Designing a minibinder against a MarR family regulator

A histidine on one of the target's helices, able both to hydrogen-bond and to offer a flat ring for packing, marks this binding site. The target is a DNA-binding MarR family transcriptional regulator from Humitalea rosea, and the binder is a 65-residue protein with two helices. The structures and binding effects here are a prediction model's presumably sensible estimates, and none is a measurement.

Target sequence: MQAPTLSSADAPALSRLLLLVSLAAKPFARVHEHRWGISLPEWRVLLSVRDQPGISGSELAQELGLDKMAISRAVRVLERGGYLSRKTAPGDIRRQALRLTVQGEELCAAMSPHDRALDMHLLRDLAPSEAEQFMQMLDRLVAAARSQRGQRSPSEP

Starting binder sequence: MTRKEIRKRLAKLADILEQLEELLDFLSKKEEETGSPEVKEMREFMQSYYEEVVAEYEELQEMLQ

Here is the predicted structure of the unmutated complex.
Amino acid sequence: MQAPTLSSADAPALSRLLLLVSLAAKPFARVHEHRWGISLPEWRVLLSVRDQPGISGSELAQELGLDKMAISRAVRVLERGGYLSRKTAPGDIRRQALRLTVQGEELCAAMSPHDRALDMHLLRDLAPSEAEQFMQMLDRLVAAARSQRGQRSPSEP
Amino acid sequence: MTRKEIRKRLAKLADILEQLEELLDFLSKKEEETGSPEVKEMREFMQSYYEEVVAEYEELQEMLQ
Repeated sequence: MQAPTLSSADAPALSRLLLLVSLAAKPFARVHEHRWGISLPEWRVLLSVRDQPGISGSELAQELGLDKMAISRAVRVLERGGYLSRKTAPGDIRRQALRLTVQGEELCAAMSPHDRALDMHLLRDLAPSEAEQFMQMLDRLVAAARSQRGQRSPSEP
Repeated sequence: MTRKEIRKRLAKLADILEQLEELLDFLSKKEEETGSPEVKEMREFMQSYYEEVVAEYEELQEMLQ
């Protein structure tokens, strides 16, 4: 057990999560950048739009926990690459609905076997039941974090 | 490309090859253990990519000669 600095001793769960992300993201990003020329933020945006066609940039920022500037940069790159299109929502000129193009759908399909293999490898030292519990715990923590943000007078869903 | 750029690219490809070799070993063992068609598809996909990276690596090495 490594002794943490005074400030890190106060956030052991968060420190572990940040370390895991740092260690896992590099090999993931390296392959995606080499094979498909997309970065990790771009990958996250692409999959979120696939899962929620018509989502706006503002909704993506909330969904992914990223600031609006980071989302805007990723969307711009994906649009220039031909993977996303946007359309002004009927009745709200300020809302820009995002959808995958055919090329975007093909890219997601092409990445899927690689993404599944890397995820399986990430979890390789956990028993199947442990992996399931881990995912359920992550889901609960994400839901709790979203609830805190929803304490501001939210719009009706 | 300069020779320095070629060597830098080769180093990146070597890192990718090392990662893919570990992944392919894992998938091969998983396929043998489970008989899963999904795992077989993953392994074949990664094997194809591995061969592409090897070809790129060898091409760049020839450029240094």

That histidine is His34, and the site spans two mostly helical stretches of the target, Pro27 to Arg35 and Pro113 to Arg124. Mutations always refer to the binder. Each variant is built on, and compared with, the running best, which is initially the starting design.

1. What does p.Lys12Ala/p.Val39Thr/p.Met46Phe do, given that Lys12 grazes the target's Arg30, Val39 rests on its Met120 and Met46 lies against its His114? The variant is a poorer predicted binder and is set aside. Phe46 reaches the target's Pro113, His114 and Ala117, but Ala12 and Thr39 make no lasting contact. Polar threonine may suit the methionine less well than valine, or the rigid phenyl ring may fit awkwardly, but the effects cannot be separated.

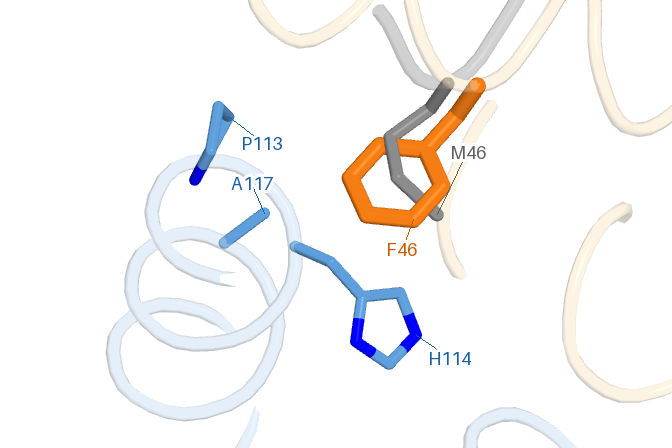
Close-up of p.Met46Phe with target Pro113, His114 and Ala117, showing the old side chain in gray, the new one in orange and target residues in blue. Only one of the repeated predictions is pictured each time, with dashes for its possible hydrogen bonds; some don't hold up in repeat predictions, and the text doesn't count them.

2. What if Lys12, at the edge of the target's Arg30, is changed alone by p.Lys12Gln? Predicted binding is about the same, and lysine stays. Gln12 has no stable target contact, while elsewhere the binder's Glu52 forms a salt bridge with target Arg35. Position 12 appears to contribute little.

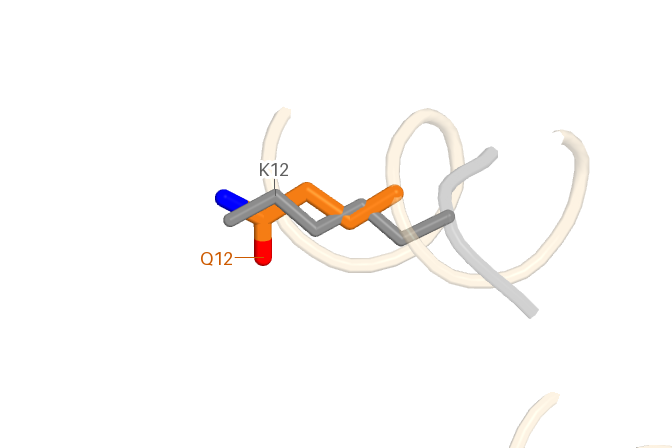
Close-up of p.Lys12Gln, with no target residue near enough to draw.

3. Phe45, on the binder's second helix, packs against the target's Arg35, Trp36, Pro113 and His114. What follows from adding a hydroxyl with p.Phe45Tyr? The mutation is predicted to strengthen binding, and this variant becomes the running best. Tyr45 gives up Trp36 and His114, keeps Arg35 and Pro113, and hydrogen-bonds to the backbone of target Ala110. The binder's Asp15 also gains a salt bridge with target Arg30. A polar anchor at position 45 plausibly outweighs the lost packing.

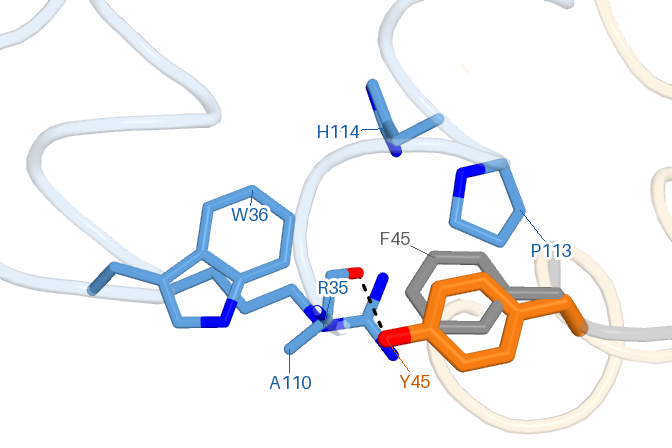
Close-up of p.Phe45Tyr with target Arg35, Trp36, Ala110, Pro113 and His114.

4. How does p.Gln19Glu fare, placing a negative charge on a first-helix residue that leans on the target's Pro27? It leaves predicted binding essentially unchanged and is not kept. Glu19 retains Pro27 and adds packing and a salt bridge with target Arg30. That arginine already pairs with the binder's Asp15, so another acidic partner may add little.

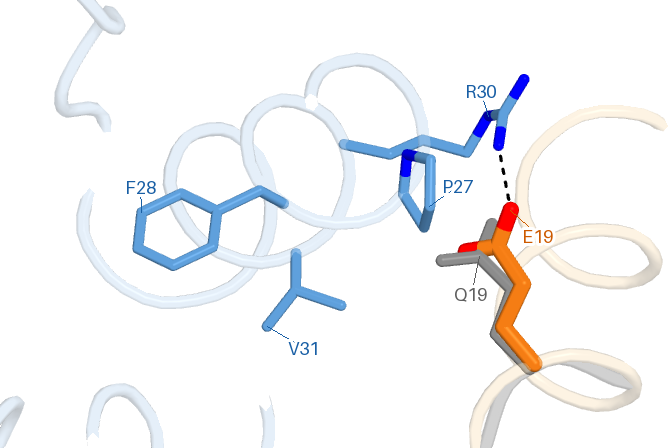
Close-up of p.Gln19Glu with target Pro27, Phe28, Arg30 and Val31.

5. Asp25, on the first helix, has no lasting contact with the target. What does lengthening it with p.Asp25Glu do? The prediction hardly moves, and aspartate remains. Glu25 likewise finds no partner, as might be expected of a charge-preserving swap outside the interface.

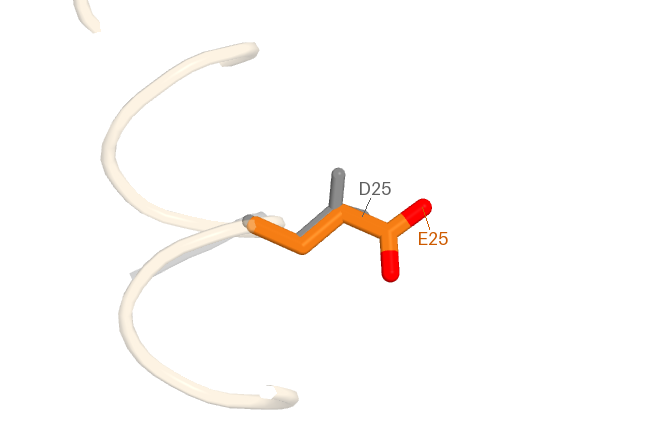
Close-up of p.Asp25Glu, with no target residue near enough to draw.

6. Leu13 covers the target's His34, Leu23 meets its Ala117 and His121, and Tyr45 engages its Arg35, Pro113 and Ala110. What is the effect of p.Leu13Lys/p.Leu23Ile/p.Tyr45Gln? This variant is expected to be a weaker binder and is dropped. On the target, Lys13 hydrogen-bonds to His34, Ile23 touches Leu118 and His121, and Gln45 keeps only Pro113. The binder's Tyr49 also stops packing against target Val31 and His34, and its Glu56 loses a hydrogen bond to His34. Disruption around the histidine and loss of the anchor at position 45 could both contribute.

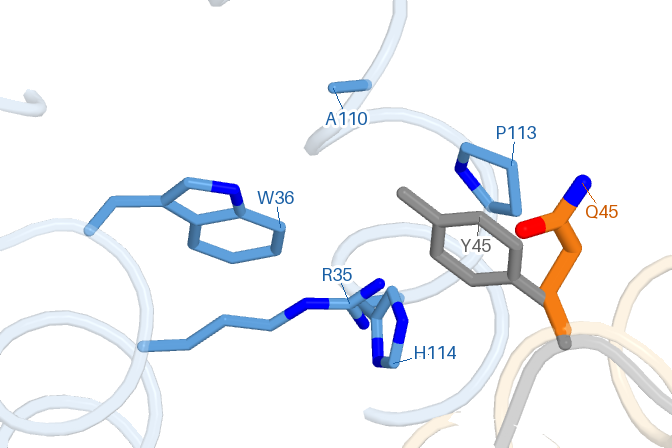
Close-up of p.Tyr45Gln with target Arg35, Trp36, Ala110, Pro113 and His114.

7. What about p.Leu13Arg/p.Glu22Lys/p.Tyr49Thr? Beforehand, Leu13 lies on the target's His34, Glu22 packs and hydrogen-bonds with its His121, and Tyr49 spans its Val31, His34 and Arg35 with a hydrogen bond to His34. The combination is predicted to diminish binding, so the running best stands. Arg13 still lies on His34, but Lys22 only brushes His121, and Thr49 is left with a hydrogen bond to Arg35. Threonine is probably too small to replace the tyrosine ring, and the added positive charges may be unwelcome on an arginine-rich surface.

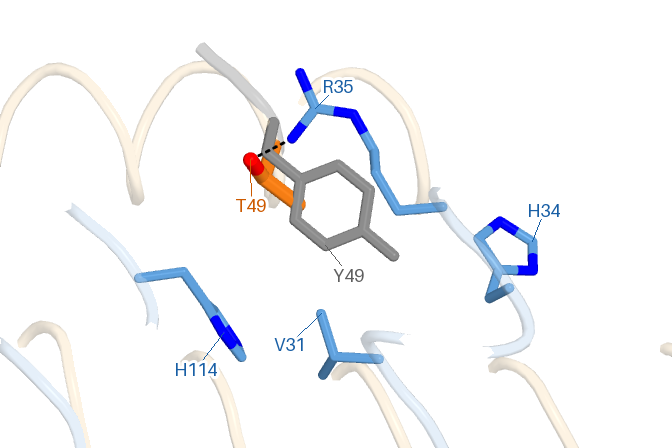
Close-up of p.Tyr49Thr with target Val31, His34, Arg35 and His114.

8. Thr2 sits in a loop clear of the target, Tyr45 touches the target's Arg35 and Pro113 and bonds to its Ala110, and Met46 contacts its His114. How does p.Thr2Ser/p.Tyr45Phe/p.Met46Leu compare? It is a poorer predicted binder and is not adopted. Ser2 stays clear and Leu46 still meets His114, while Phe45 keeps the packing but cannot make the hydrogen bond. That loss is a likely cause, consistent with variant 3, though the other mutations may share in it.

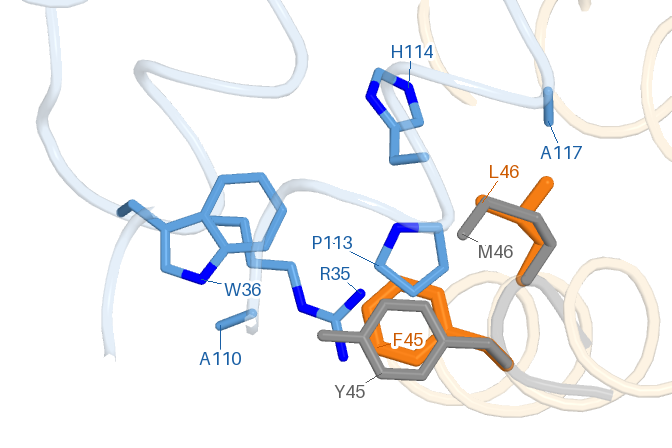
Close-up of p.Tyr45Phe/p.Met46Leu with target Arg35, Trp36, Ala110, Pro113, His114 and Ala117.

9. What happens when p.Glu62Ala trims a residue near the binder's C-terminus that has no steady target partner? Expected binding stays about level, and glutamate is retained. Ala62 makes no contact either. The binder's Glu22 loses its hydrogen bond to target His121, suggesting that this bond is not decisive by itself.

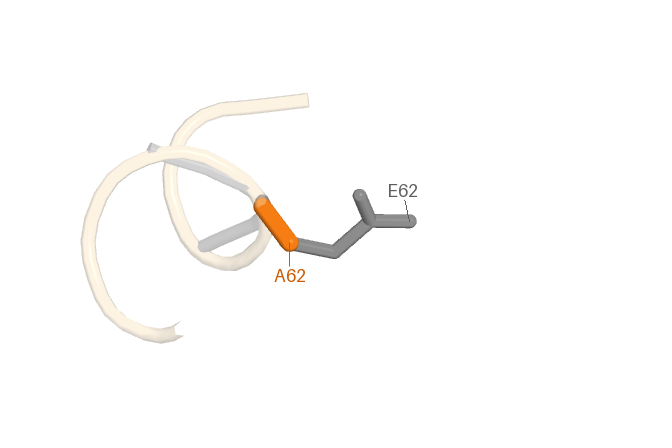
Close-up of p.Glu62Ala, with no target residue near enough to draw.

10. Met42 lies across the target's Arg116, Ala117 and Met120, Tyr45 engages its Arg35, Pro113 and Ala110, and Met46 adjoins its His114. What does p.Met42Lys/p.Tyr45Gln/p.Met46Gln do to this face of the second helix? It is predicted to weaken binding greatly and is discarded. Lys42 touches Pro113, Arg116 and Met120, Gln45 touches only Pro113, and Gln46 stays against His114 while hydrogen-bonding to it and Arg35. The new bonds presumably cannot repay the loss of hydrophobic side chains, especially with a lysine now beside an arginine.

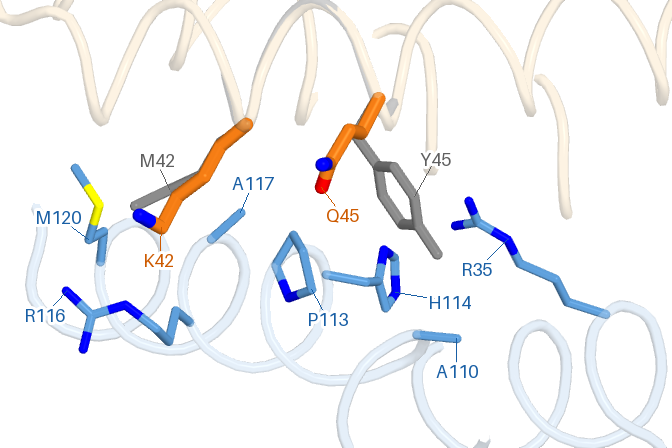
Close-up of p.Met42Lys/p.Tyr45Gln with target Arg35, Ala110, Pro113, His114, Arg116, Ala117 and Met120.

11. In the running best, Glu52 on the second helix has no persistent target contact. What comes of removing its charge with p.Glu52Gln? There is no appreciable change in predicted binding, and the mutation is not kept here. Gln52 is also unengaged, so the charge seems dispensable.

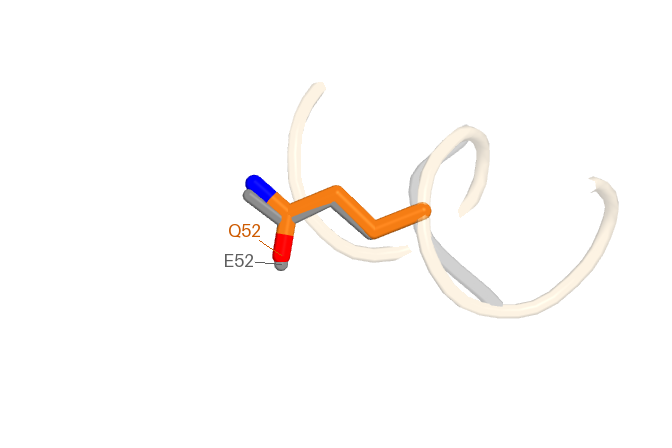
Close-up of p.Glu52Gln, with no target residue near enough to draw.

12. How does p.Glu32Ala/p.Tyr45Asn/p.Glu52Gln fare, replacing two glutamates without stable target contacts and the tyrosine that meets the target's Arg35, Pro113 and Ala110? The variant is a better predicted binder, and all three mutations pass into the running best. Asn45 stays against Pro113 and hydrogen-bonds to Arg35, while Ala32 and Gln52 remain off the interface. The binder's Met42 gains target Pro113, and its Leu23 loses target Ala117. The short amide may suit this spot, and alanine may stabilize the first helix. Since p.Glu52Gln alone was neutral, these are the likelier explanations, but neither is isolated.

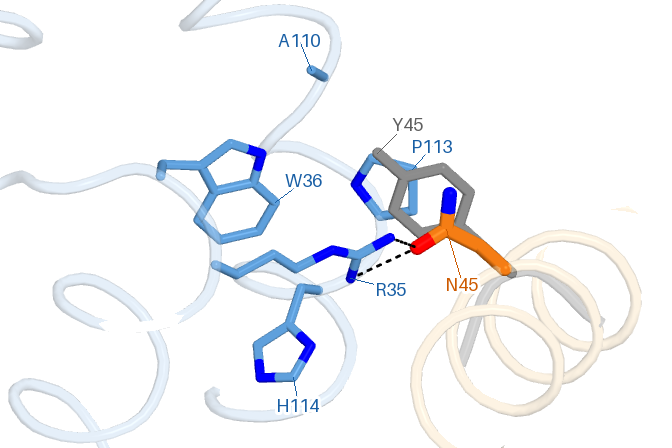
Close-up of p.Tyr45Asn with target Arg35, Trp36, Ala110, Pro113 and His114.

13. Glu22 packs and hydrogen-bonds with the target's His121, Leu27 sits on its Ala117, and Glu56 hydrogen-bonds to its His34. What results from p.Glu22Met/p.Leu27Phe/p.Glu56Asp? A weaker binder is expected, and the variant is left behind. Met22 keeps only the packing, the shorter Asp56 scarcely reaches His34, and Phe27 spreads over Ala117, Met120 and His121. Meanwhile, the binder's Phe26 and Lys30 lose target Met120, and its Met42 loses Pro113. The bulky ring may displace its neighbors, compounding the lost hydrogen bonds.

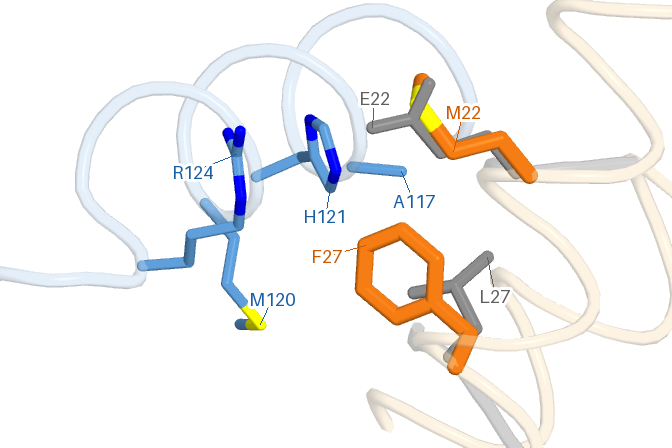
Close-up of p.Glu22Met/p.Leu27Phe with target Ala117, Met120, His121 and Arg124.

14. Gln19 still rests on the target's Pro27. What does p.Gln19Glu do in the present running best? Predicted binding is again much the same, so glutamine stays. Glu19 touches Pro27 and this time forms no salt bridge, which suggests that amide and acid serve equally well here.

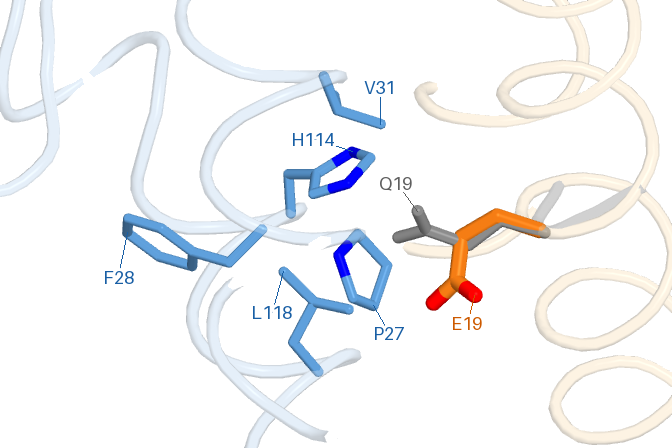
Close-up of p.Gln19Glu with target Pro27, Phe28, Val31, His114 and Leu118.

15. Around the target's His34, the binder's Arg9 makes a glancing contact, Leu13 packs against the ring, and Ile16 meets it along with target Arg30 and Val31. What is the effect of p.Arg9Phe/p.Leu13Tyr/p.Ile16His? The result is a far poorer predicted binder, which is rejected. Phe9 finds no stable partner and Tyr13 stays on His34, while His16 keeps Arg30 and Val31 but loses His34. Rings probably fit here less snugly than branched aliphatic side chains, although the modest contact changes do not fully explain so large a drop.

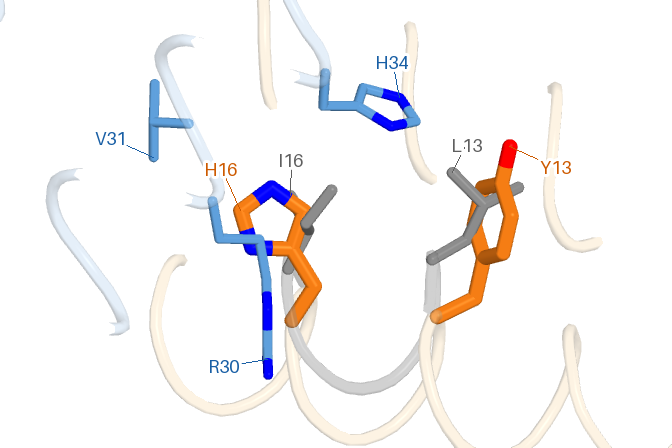
Close-up of p.Leu13Tyr/p.Ile16His with target Arg30, Val31 and His34.

16. Lys12 skims the target's Arg30, Phe26 covers its Met120, His121 and Arg124, and Met46 touches its His114. How does p.Lys12Gln/p.Phe26Gln/p.Met46Phe compare? It is predicted to diminish binding sharply and is not carried forward. Gln12 is unengaged, Gln26 keeps His121 and Arg124 but loses Met120, and Phe46 contacts His114 and Ala117. The binder's Leu23 regains target Ala117, while its Asn45 loses Pro113. As p.Lys12Gln was neutral earlier, the likely causes are the missing ring over Met120 and the added bulk at position 46, which also featured in variant 1.

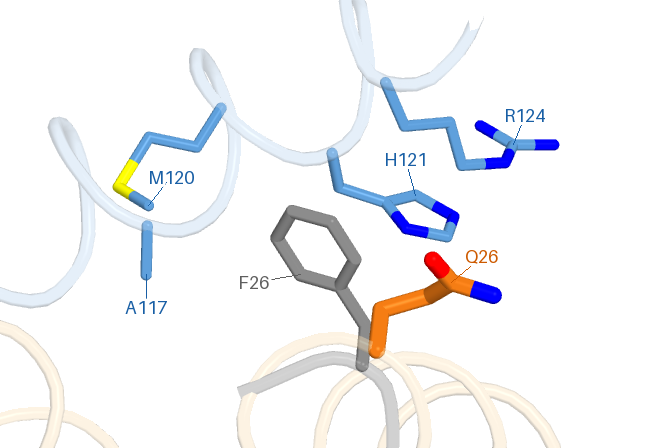
Close-up of p.Phe26Gln with target Ala117, Met120, His121 and Arg124.

The best design overall is variant 12, which differs from the start by p.Glu32Ala/p.Phe45Asn/p.Glu52Gln. It is expected to be a stronger binder than the starting design, and its interface is modelled with confidence.

Final binder sequence: MTRKEIRKRLAKLADILEQLEELLDFLSKKEAETGSPEVKEMRENMQSYYEQVVAEYEELQEMLQ

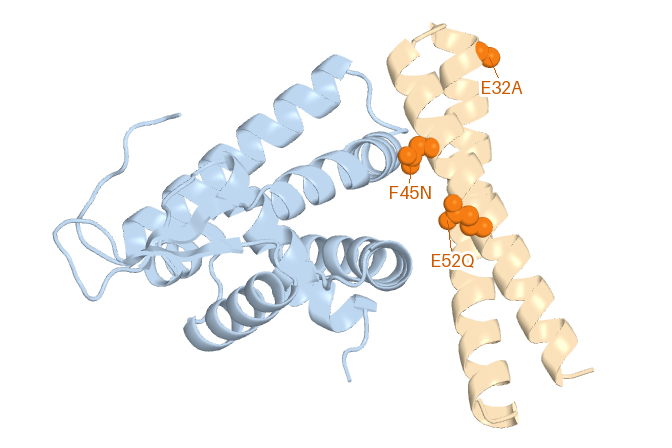
The whole final complex, with the target in pale blue, the binder in pale orange and side chains that differ from the start as orange spheres.

The predictions favor a binder that surrounds the target's His34 with aliphatic Leu13 and Ile16, the ring and hydroxyl of Tyr49, and the long reach of Glu56. Over the target's stretch from Pro113 to Arg124, they favor hydrophobic Leu23, Leu27 and Val39, aromatic Phe26, and flexible Met42 and Met46. Position 45 does best with a side chain that both touches target Pro113 and makes a hydrogen bond, as asparagine and tyrosine do and glutamine does not in these models. At the rim, the binder's Asp15, Glu22 and Glu41 pair with target Arg30, His121 and Arg116, respectively, while the single swaps at positions 12, 19, 25, 52 and 62 matter little.

The predictions disfavor polar replacements at 26, 39, 42 and 46, new rings at 13, 16, 27 and 46, positive charges at 13, 22 and 42, and shorter side chains at 49 and 56. These cautions come from combined mutations, so they apply more firmly to each region than to any single position.